# Editing a nanobody against a bacterial NTF2 family protein

The target is a bacterial protein of the nuclear transport factor 2 (NTF2) family.

Target sequence: MDHRQVWERYAQSWKVKTAKEKRALFAESLSPECVYQDPLQRCAGFEELEAYMLAFHQQIPGGHFVTKRFRTHHDKSIAEWDMCGADGQVLGDGVSFGEYDAAGRLVRMTGFFDVPDPQ

Starting nanobody, numbered sequentially along the chain: QVQLVESGGGLVRTGGSLRLSCAASGSSGIFPLAKWYRQAPGLQREWIATIVFNGETTYASSVEGRFTGSRENEETVYLYLNNLEPEDTAVYYCEVPGFFGTGSYWGQGTQVTVSS

The two are predicted to dock like this:
């Protein structure tokens, strides 16, 4: 799989509902040593990432990500995405940086998005 | 929508202890992290602790060593206030951001009053 195909399998893992479905997509797209990080949380490995994704769906049922633009070179990618609700409405947007290992799996996924100032 | 309720405040003497709680409810009562703030009359709101999803907690220097944060589960966090002094008198609030920055949610606060 090229980097775009790996990224889309990973993005789909946010959309599918069950832990079992998420793990199947992790095995196809992610290194077991992967590290996910965004402004709110860091997840090391499949167990922590799965828990974070399930918690996300508790707050935003049906939440998922649509890749708007994808660029890649060497072992790196940048994905610009919309976060969508179950009905497809756009709830937010951001950018993710991806790094791929020698096997072509995502090993680092770093998300960037605005977090409202609690002022 | 996330709805937060702080509780556990009250009147306590100097040197006393209290446990505050922040509980989320509603259709999405789970949050990636929680922050504790306090505001004394006439002062600016002060950040005092952050409790992340896995329960790890960081503290402002003003309360480190006296206050302890913990996460009971995805819906509830605590703040243990120990060795309280009159300067700790304030309304204590919890705040949570929504996943992926989809909001900033506040409780109405719980009053802590420390008497001499």
């Amino acid at each position: 799989m090229d980097h775009r195909q790996v990224w889309e399998r990973y993005a789909q893992s946010w959309k599918v509902k069950t832990a079992k479905e998420k793990r199947a997509l992790f095995a196809e797209s992610l290194s077991p040593e992967c590290v996910y990080q965004d402004p709110l949380q860091r997840c090391a490995g499949f167990e922590e990432l799965e828990a974070y994704m399930l918690a996300f769906h508790q707050q935003i049922p049906g939440g998922h990500f649509v890749t708007k633009r994808f660029r890649t070179h060497h072992d790196k990618s940048i994905a610009e995405w919309d976060m969508c609700g179950a009905d497809g409405q756009v709830l937010g947007d951001g950018v993710s940086f991806g790094e791929y290992d020698a096997a072509g799996r995502l090993v680092r996924m770093t998300g960037f998005f605005d977090v409202p100032d609690p002022q | 929508q996330v709805q937060l309720v702080e509780s556990g405040g009250g009147l306590v003497r100097t040197g006393g202890s209290l446990r505050l709680s922040c509980a989320a409810s509603g259709s999405s009562g789970i949050f990636p992290l929680a922050k504790w703030y306090r505001q004394a009359p006439g002062l600016q709101r002060e950040w005092i602790a952050t409790i992340v999803f896995n329960g790890e907690t960081t503290y402002a220097s003003s309360v480190e060593g006296r206050f302890t944060g913990s996460r009971e589960n995805e819906e509830t966090v605590y703040l243990y206030l120990n060795n309280l002094e009159p300067e700790d008198t304030a309304v204590y609030y919890c705040e949570v951001p929504g996943f992926f920055g989809t909001g900033s949610y506040w409780g109405q606060g719980t009053q802590v009053t420390v008497s001499s």

No affinity was measured for any design here, and every structure and binding outcome is a computed prediction.

## CDR1, CDR3 and the target's Q59

The first mutant carried P32V in the binder's CDR1, and its complex was predicted to be about as tight as that of the starting design. Proline had rested against the target's L40. Valine kept that contact and also reached the target's Y52, without evident benefit. The starting design remained the incumbent, the best so far.

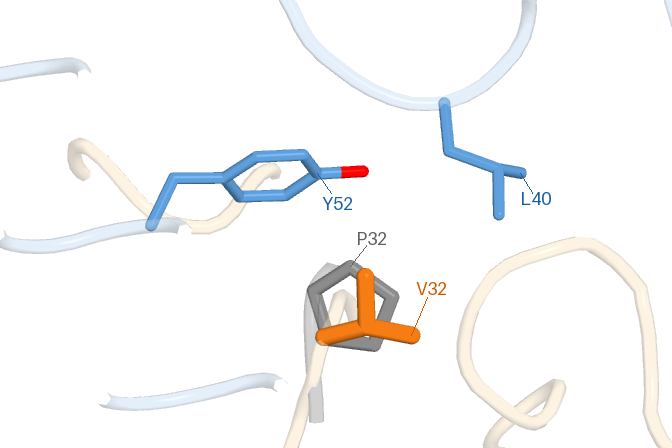
The P32V edit beside target L40 and Y52, with the old side chain gray, the new one orange and the target's residues blue. The close-ups each come from a single predicted structure, whose polar contacts are dashed; the text follows the consensus of the predictions, so the two can differ.

Next to the incumbent, the I30V mutant was predicted to bind better. This CDR1 isoleucine had lain against A55 and Q58 on a target helix, with a backbone hydrogen bond to Q59. Valine kept the bond and the Q58 contact while trading A55 for Q59. The shorter side chain may have sat more comfortably along the helix. I30V became the incumbent.

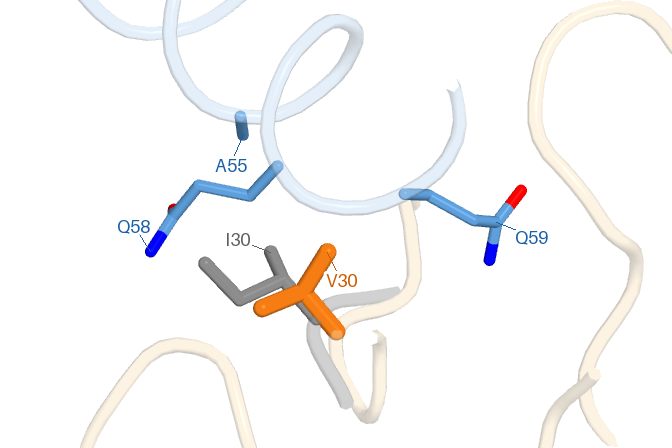
The I30V edit with target A55, Q58 and Q59.

With G98M applied in CDR3, predicted binding was greatly reduced. Glycine had only grazed the target's L40 and Q59, whereas methionine leaned on Q59. The binder's V30 shifted from target Q59 to A55, its T102 met target L91, and its E95 left target P118. These exchanges do not readily explain so large a drop. The edit was set aside.

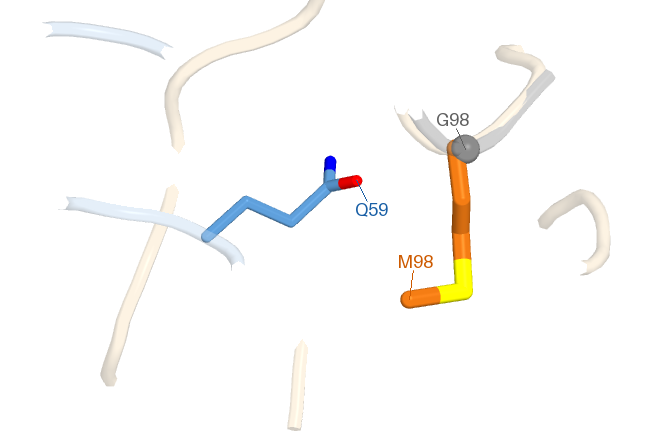
The G98M edit with target Q59.

## CDR2 and the target's P39 to Q41

Judged against the incumbent, the V52S mutant's modelled hold was neither firmer nor looser. The CDR2 valine had only skimmed the target's L40 and Q41, and serine skimmed Q41 alone, while the binder's V30 stopped resting on target Q59. Valine had probably contributed little, and the incumbent stayed.

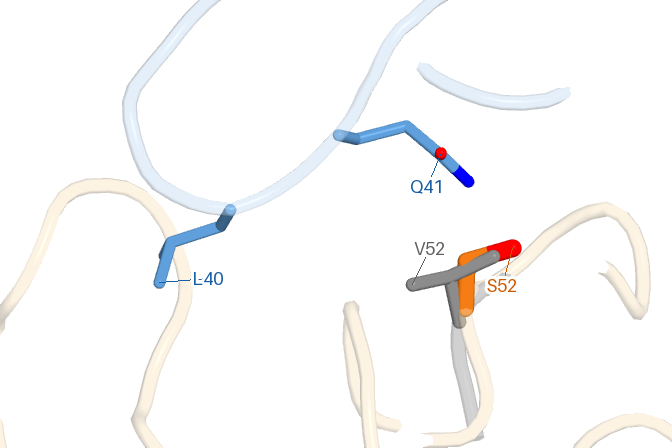
The V52S edit with target L40 and Q41.

For V52R/P97I, the direction of predicted binding was upward. Arginine, long and rich in hydrogen bond donors, bonded to the backbone of the target's P39 and L40. In CDR3, position 97 moved from target L40 to V115, a greasy partner suited to isoleucine. The binder's N54 gained a hydrogen bond to target Q41 and its S104 met target P116, although CDR1 lost some packing on target Q58 and Q59. Neither edit was tested alone, so the credit belongs to the pair, which joined I30V in the incumbent.

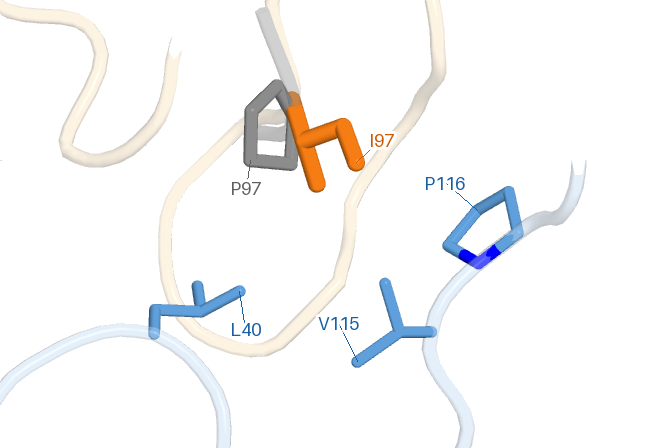
The P97I edit of the V52R/P97I mutant, with target L40, V115 and P116.

## The CDR3 loop

The F99S complex was predicted to be far less tight than the incumbent's. The binder's phenylalanine had spread across the target's Y52, A55, F56 and Q59. Serine kept the backbone hydrogen bond to Q59 and added another bond to it, but touched none of the others. A polar contact was apparently a poor exchange for a ring covering a hydrophobic patch, and F99 stayed.

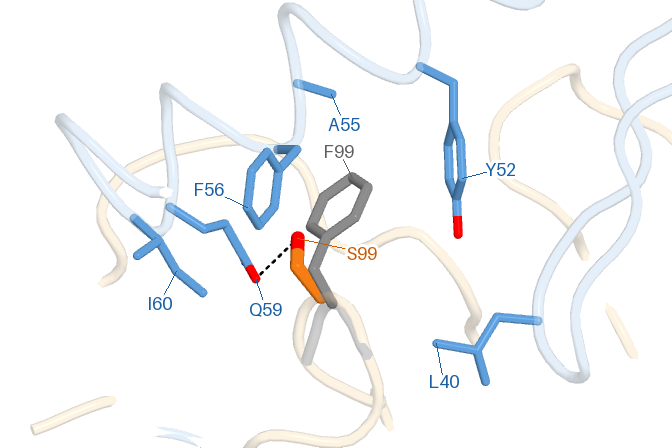
The F99S edit with target residues including Y52, A55, F56 and Q59.

The G103P mutant was expected to bind worse than the incumbent. Glycine had brushed the target's P116, and proline found no lasting partner. Hydrogen bonds from binder S28 to the target's Q58 backbone and from binder N54 to target Q41 also vanished. Proline's constrained backbone may have shifted the loop, and the edit was dropped.

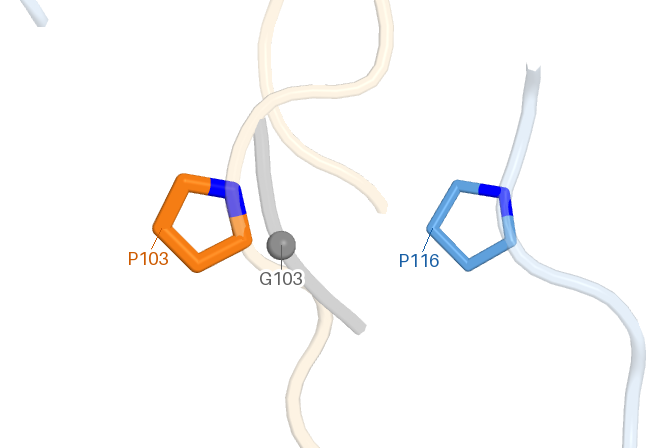
The G103P edit with target P116.

With T102D, computed binding fell sharply. Threonine had lightly touched the target's Q59, I60 and M83, while aspartate pressed against I60 and M83. Holding a charge against those nonpolar side chains was probably costly. The binder's K35 gained a hydrogen bond to the target's D117 backbone, but its S28 lost the bond to target Q58, and its framework residues Y37 and W106 left target P118. T102 stayed.

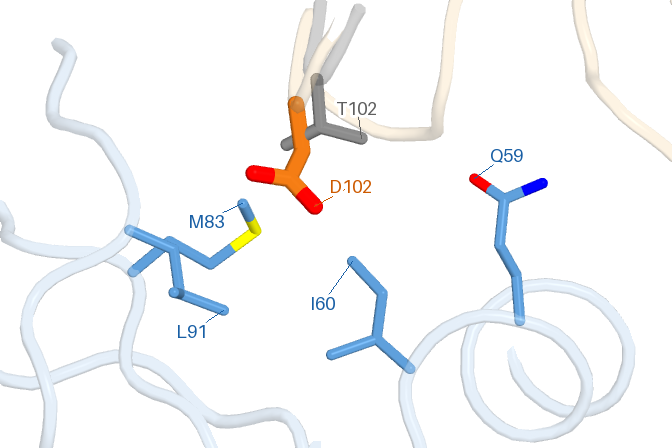
The T102D edit with target Q59, I60, M83 and L91.

The L33I/F99T mutant's predicted hold was much looser than the incumbent's. Isoleucine in CDR1 met the target's L40 just as leucine had. Threonine at 99 kept target F56 and Q59, including the backbone bond, and reached I60, but gave up Y52 and A55. The bond between binder N54 and target Q41 also went. Given F99S, the missing ring is the likelier cause, though L33I was never isolated. Neither edit was kept.

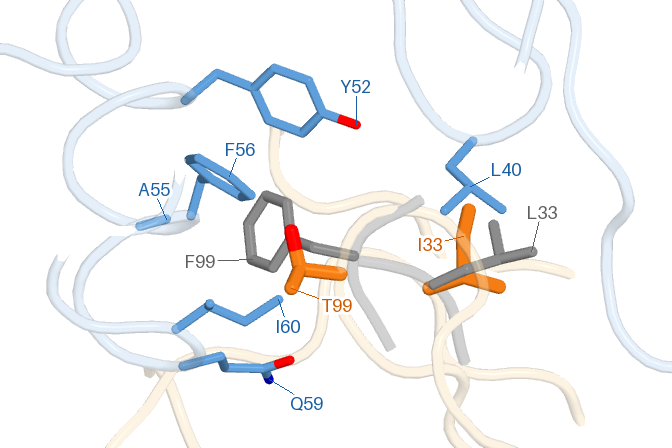
The F99T and L33I edits with target L40, Y52, A55, F56, Q59 and I60.

## CDR1 and CDR3 around the target's aromatic pocket

For F31S/F100W, predicted binding went steeply downward. The binder's F100 had filled a pocket lined by the target's W14, F56, F65, W81, M83 and F113, and tryptophan touched the same residues. Serine at 31 lost phenylalanine's faint contact with target Q59. Binder I97 left target V115, and binder S28 lost its bond to target Q58 as CDR1 repacked. Tryptophan may have crowded the pocket, or CDR1 may have needed its ring; this mutant could not tell which. Both edits were discarded.

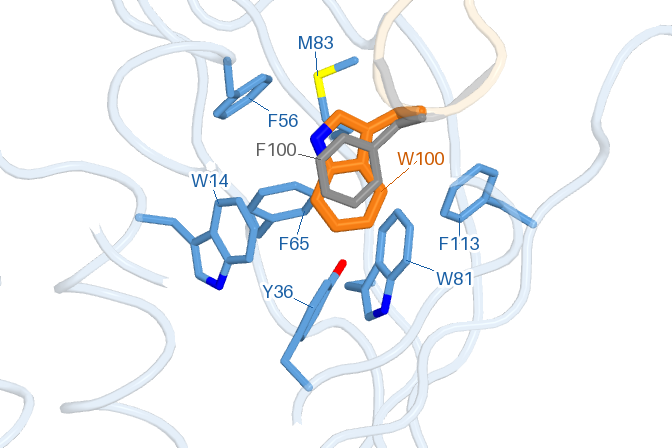
The F100W edit of the F31S/F100W mutant, with target residues including W14, F56, F65, W81, M83 and F113.

F31L alone gave a complex modelled as less tight than the incumbent's. Leucine made no steady contact with the target, yet its neighbors moved. The hydrogen bond to target Q58 passed from binder S28 to G29, S28 and V30 gained packing on the target helix, and binder P32 and Y37 left target L40 and P118, respectively. F31 probably helped shape CDR1 despite hardly meeting the target, and it stayed.

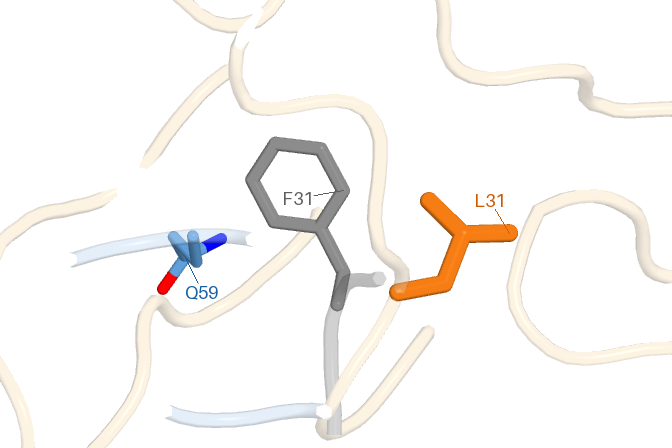
The F31L edit with target Q59.

Beside the incumbent, G101P was predicted to bind far worse. This CDR3 glycine had lain close to the target's L40, F113, D114 and P116, whereas proline only grazed L91. The binder's T102 moved onto target F113 and D114, its F100 lost target W14 while meeting G92, and its I97 and Y37 lost their contacts near the target's C-terminus. The loop seems to have needed glycine's small size or flexibility to seat F100. The edit was rejected.

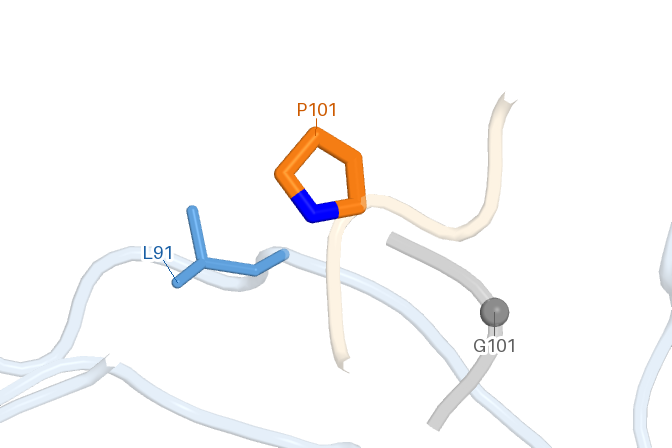
The G101P edit with target L91, the old binder laid onto the new pose.

With G29L/G101Y applied, binding was predicted to be reduced. Leucine in CDR1 lost glycine's slight touch on the target's Q58. Tyrosine settled against target F113, V115 and P116, but binder I97 lost V115, Y37 lost target P118 and S28 lost its bond to target Q58. The ring may have displaced useful contacts to make its own, though G29L could share the blame. Neither edit was carried forward.

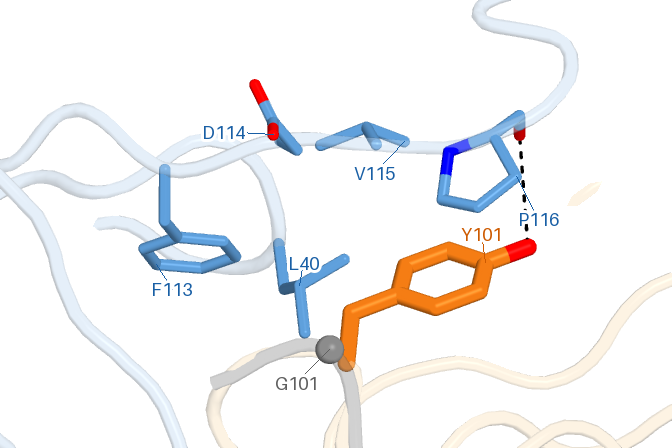
The G101Y edit of the G29L/G101Y mutant, with target L40, F113, D114, V115 and P116.

## The target's helix and C-terminal stretch

Judged against the incumbent, the S28G/G98M mutant's predicted hold was firmer. Glycine gave up serine's hydrogen bond to the target's Q58 backbone, and methionine again leaned on target Q59. Binder V30 regained target Q58, while binder N54 lost its bond to target Q41.

G98M alone had fared very badly, but that was before V52R/P97I and without S28G. A more flexible CDR1 or the changed neighbor at 97 may have made room for it; the contacts do not settle the matter. Both edits entered the incumbent.

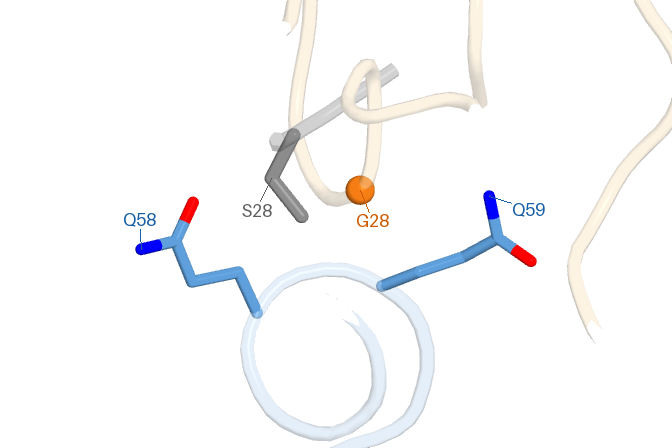
The S28G edit of the S28G/G98M mutant, with target Q58 and Q59.

For I97Y/G101K, the prediction pointed strongly downward. Tyrosine kept isoleucine's contacts with the target's L40 and V115 and added P116. Lysine only brushed target I60, M83 and D114, making no salt bridge. Despite new contacts near the target's C-terminus, binder F100 lost target W81, F53 lost a backbone bond to target Q41, and Y37 left target P118. This fits a need for glycine at 101, though I97Y was not tested separately. The incumbent stood.

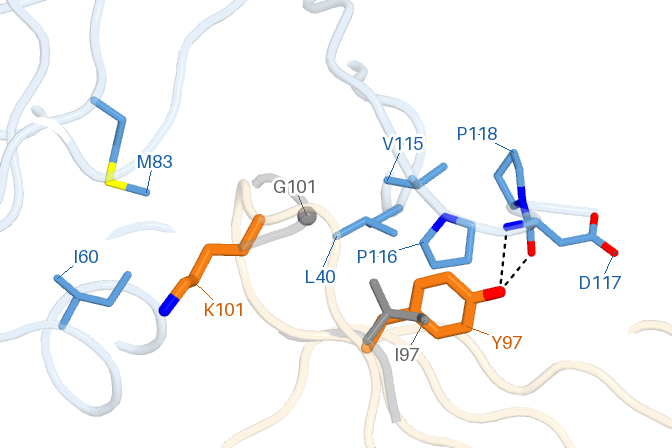
The I97Y and G101K edits with target residues including L40, I60, M83, V115 and P116.

The G103A complex was predicted to be as tight as the incumbent's. Alanine brushed the target's P116 just as glycine had, and nothing else changed. A small side chain was tolerated, which suggests that proline's earlier trouble came from its ring. G103 stayed.

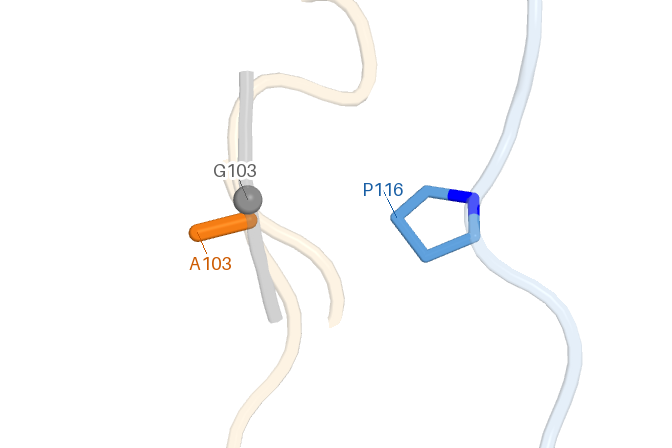
The G103A edit with target P116.

Next to the incumbent, F31D/F99R was expected to bind far worse. The model could not place this binder on the target with confidence, so its contacts cannot be interpreted. Both edits put a charge in place of a phenylalanine that earlier mutants had suggested was useful, one in CDR1 and the other against the target's Y52, A55 and F56. Neither was kept.

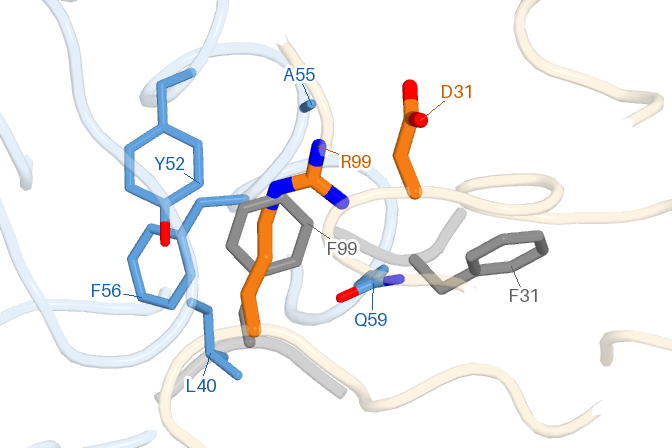
The F99R and F31D edits with target L40, Y52, A55, F56 and Q59.

With M98L/T102S, predicted binding was maintained. Leucine rested on the target's Q59 as methionine had, and serine kept threonine's light touch on target Q59, I60 and M83, though not L91. Binder V30 lost target A55. These conservative edits seem to have preserved enough of the local chemistry, but the incumbent remained.

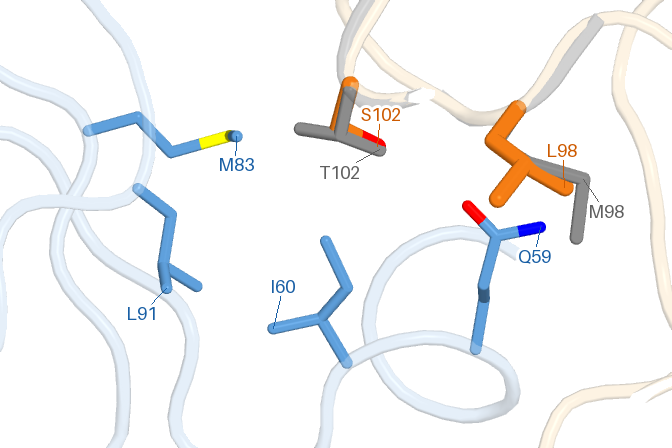
The T102S and M98L edits with target Q59, I60, M83 and L91.

## CDR2 and the target's Q41 and E48

The N54Y mutant's modelled hold was firmer than the incumbent's. Asparagine had rested only on the target's Q41. Tyrosine kept that contact and extended to target E48, lying against it and hydrogen bonding to its backbone. Binder E56 gained a bond to target Q41, while binder F53 left target A51. A long ring with a polar tip plausibly suited the span from the target's strand to its helix. The edit was kept.

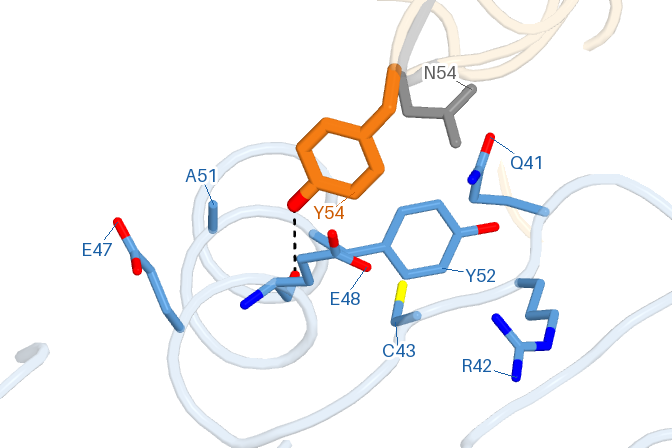
The N54Y edit with target residues including Q41, E48, A51 and Y52.

## The whole interface

That last mutant was the best design overall, carrying S28G, I30V, V52R, N54Y, P97I and G98M. It was predicted to bind far better than the starting nanobody, and its interface was modelled with confidence.

Final sequence: QVQLVESGGGLVRTGGSLRLSCAASGSGGVFPLAKWYRQAPGLQREWIATIRFYGETTYASSVEGRFTGSRENEETVYLYLNNLEPEDTAVYYCEVIMFFGTGSYWGQGTQVTVSS

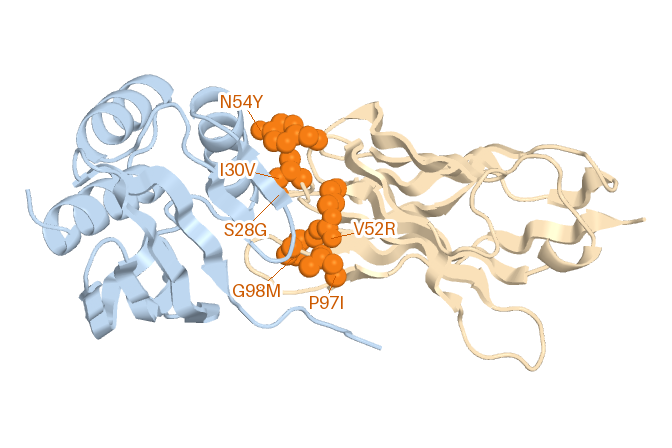
The final complex, with the target pale blue, the binder pale orange and the side chains that differ from the start as orange spheres.

## What this target wants

The predictions favor a hydrophobic center built on the binder's F99 and F100. F99 covered the target's Y52, A55 and F56 and bonded through its backbone to Q59; every mutant replacing it fared far worse. F100 filled the pocket formed by the target's W14, F56, F65, W81, M83 and F113. Nothing supported enlarging it, though tryptophan was tried only alongside another edit.

Around that center, the predictions favor modest nonpolar side chains: the binder's V30 along the target helix, P32 and L33 on target L40, and I97 between target L40 and V115. Methionine at binder position 98, or leucine alongside T102S, suited target Q59, but only in the later background that included G28. In CDR2, they favor long side chains able to hydrogen bond to the target's backbone: Y54 reaching target E48, and R52, which arrived together with I97, reaching target P39 and L40. Between those two, binder F53 lay across target Q41, Y52 and A55.

They also favor keeping the binder's F31 and G101, which probably shaped their loops, along with a small, uncharged residue at 102 and glycine or alanine at 103. The changes to avoid are proline at 101 or 103, aspartate against the target's I60 and M83, and any trade of the F99 ring for a polar side chain.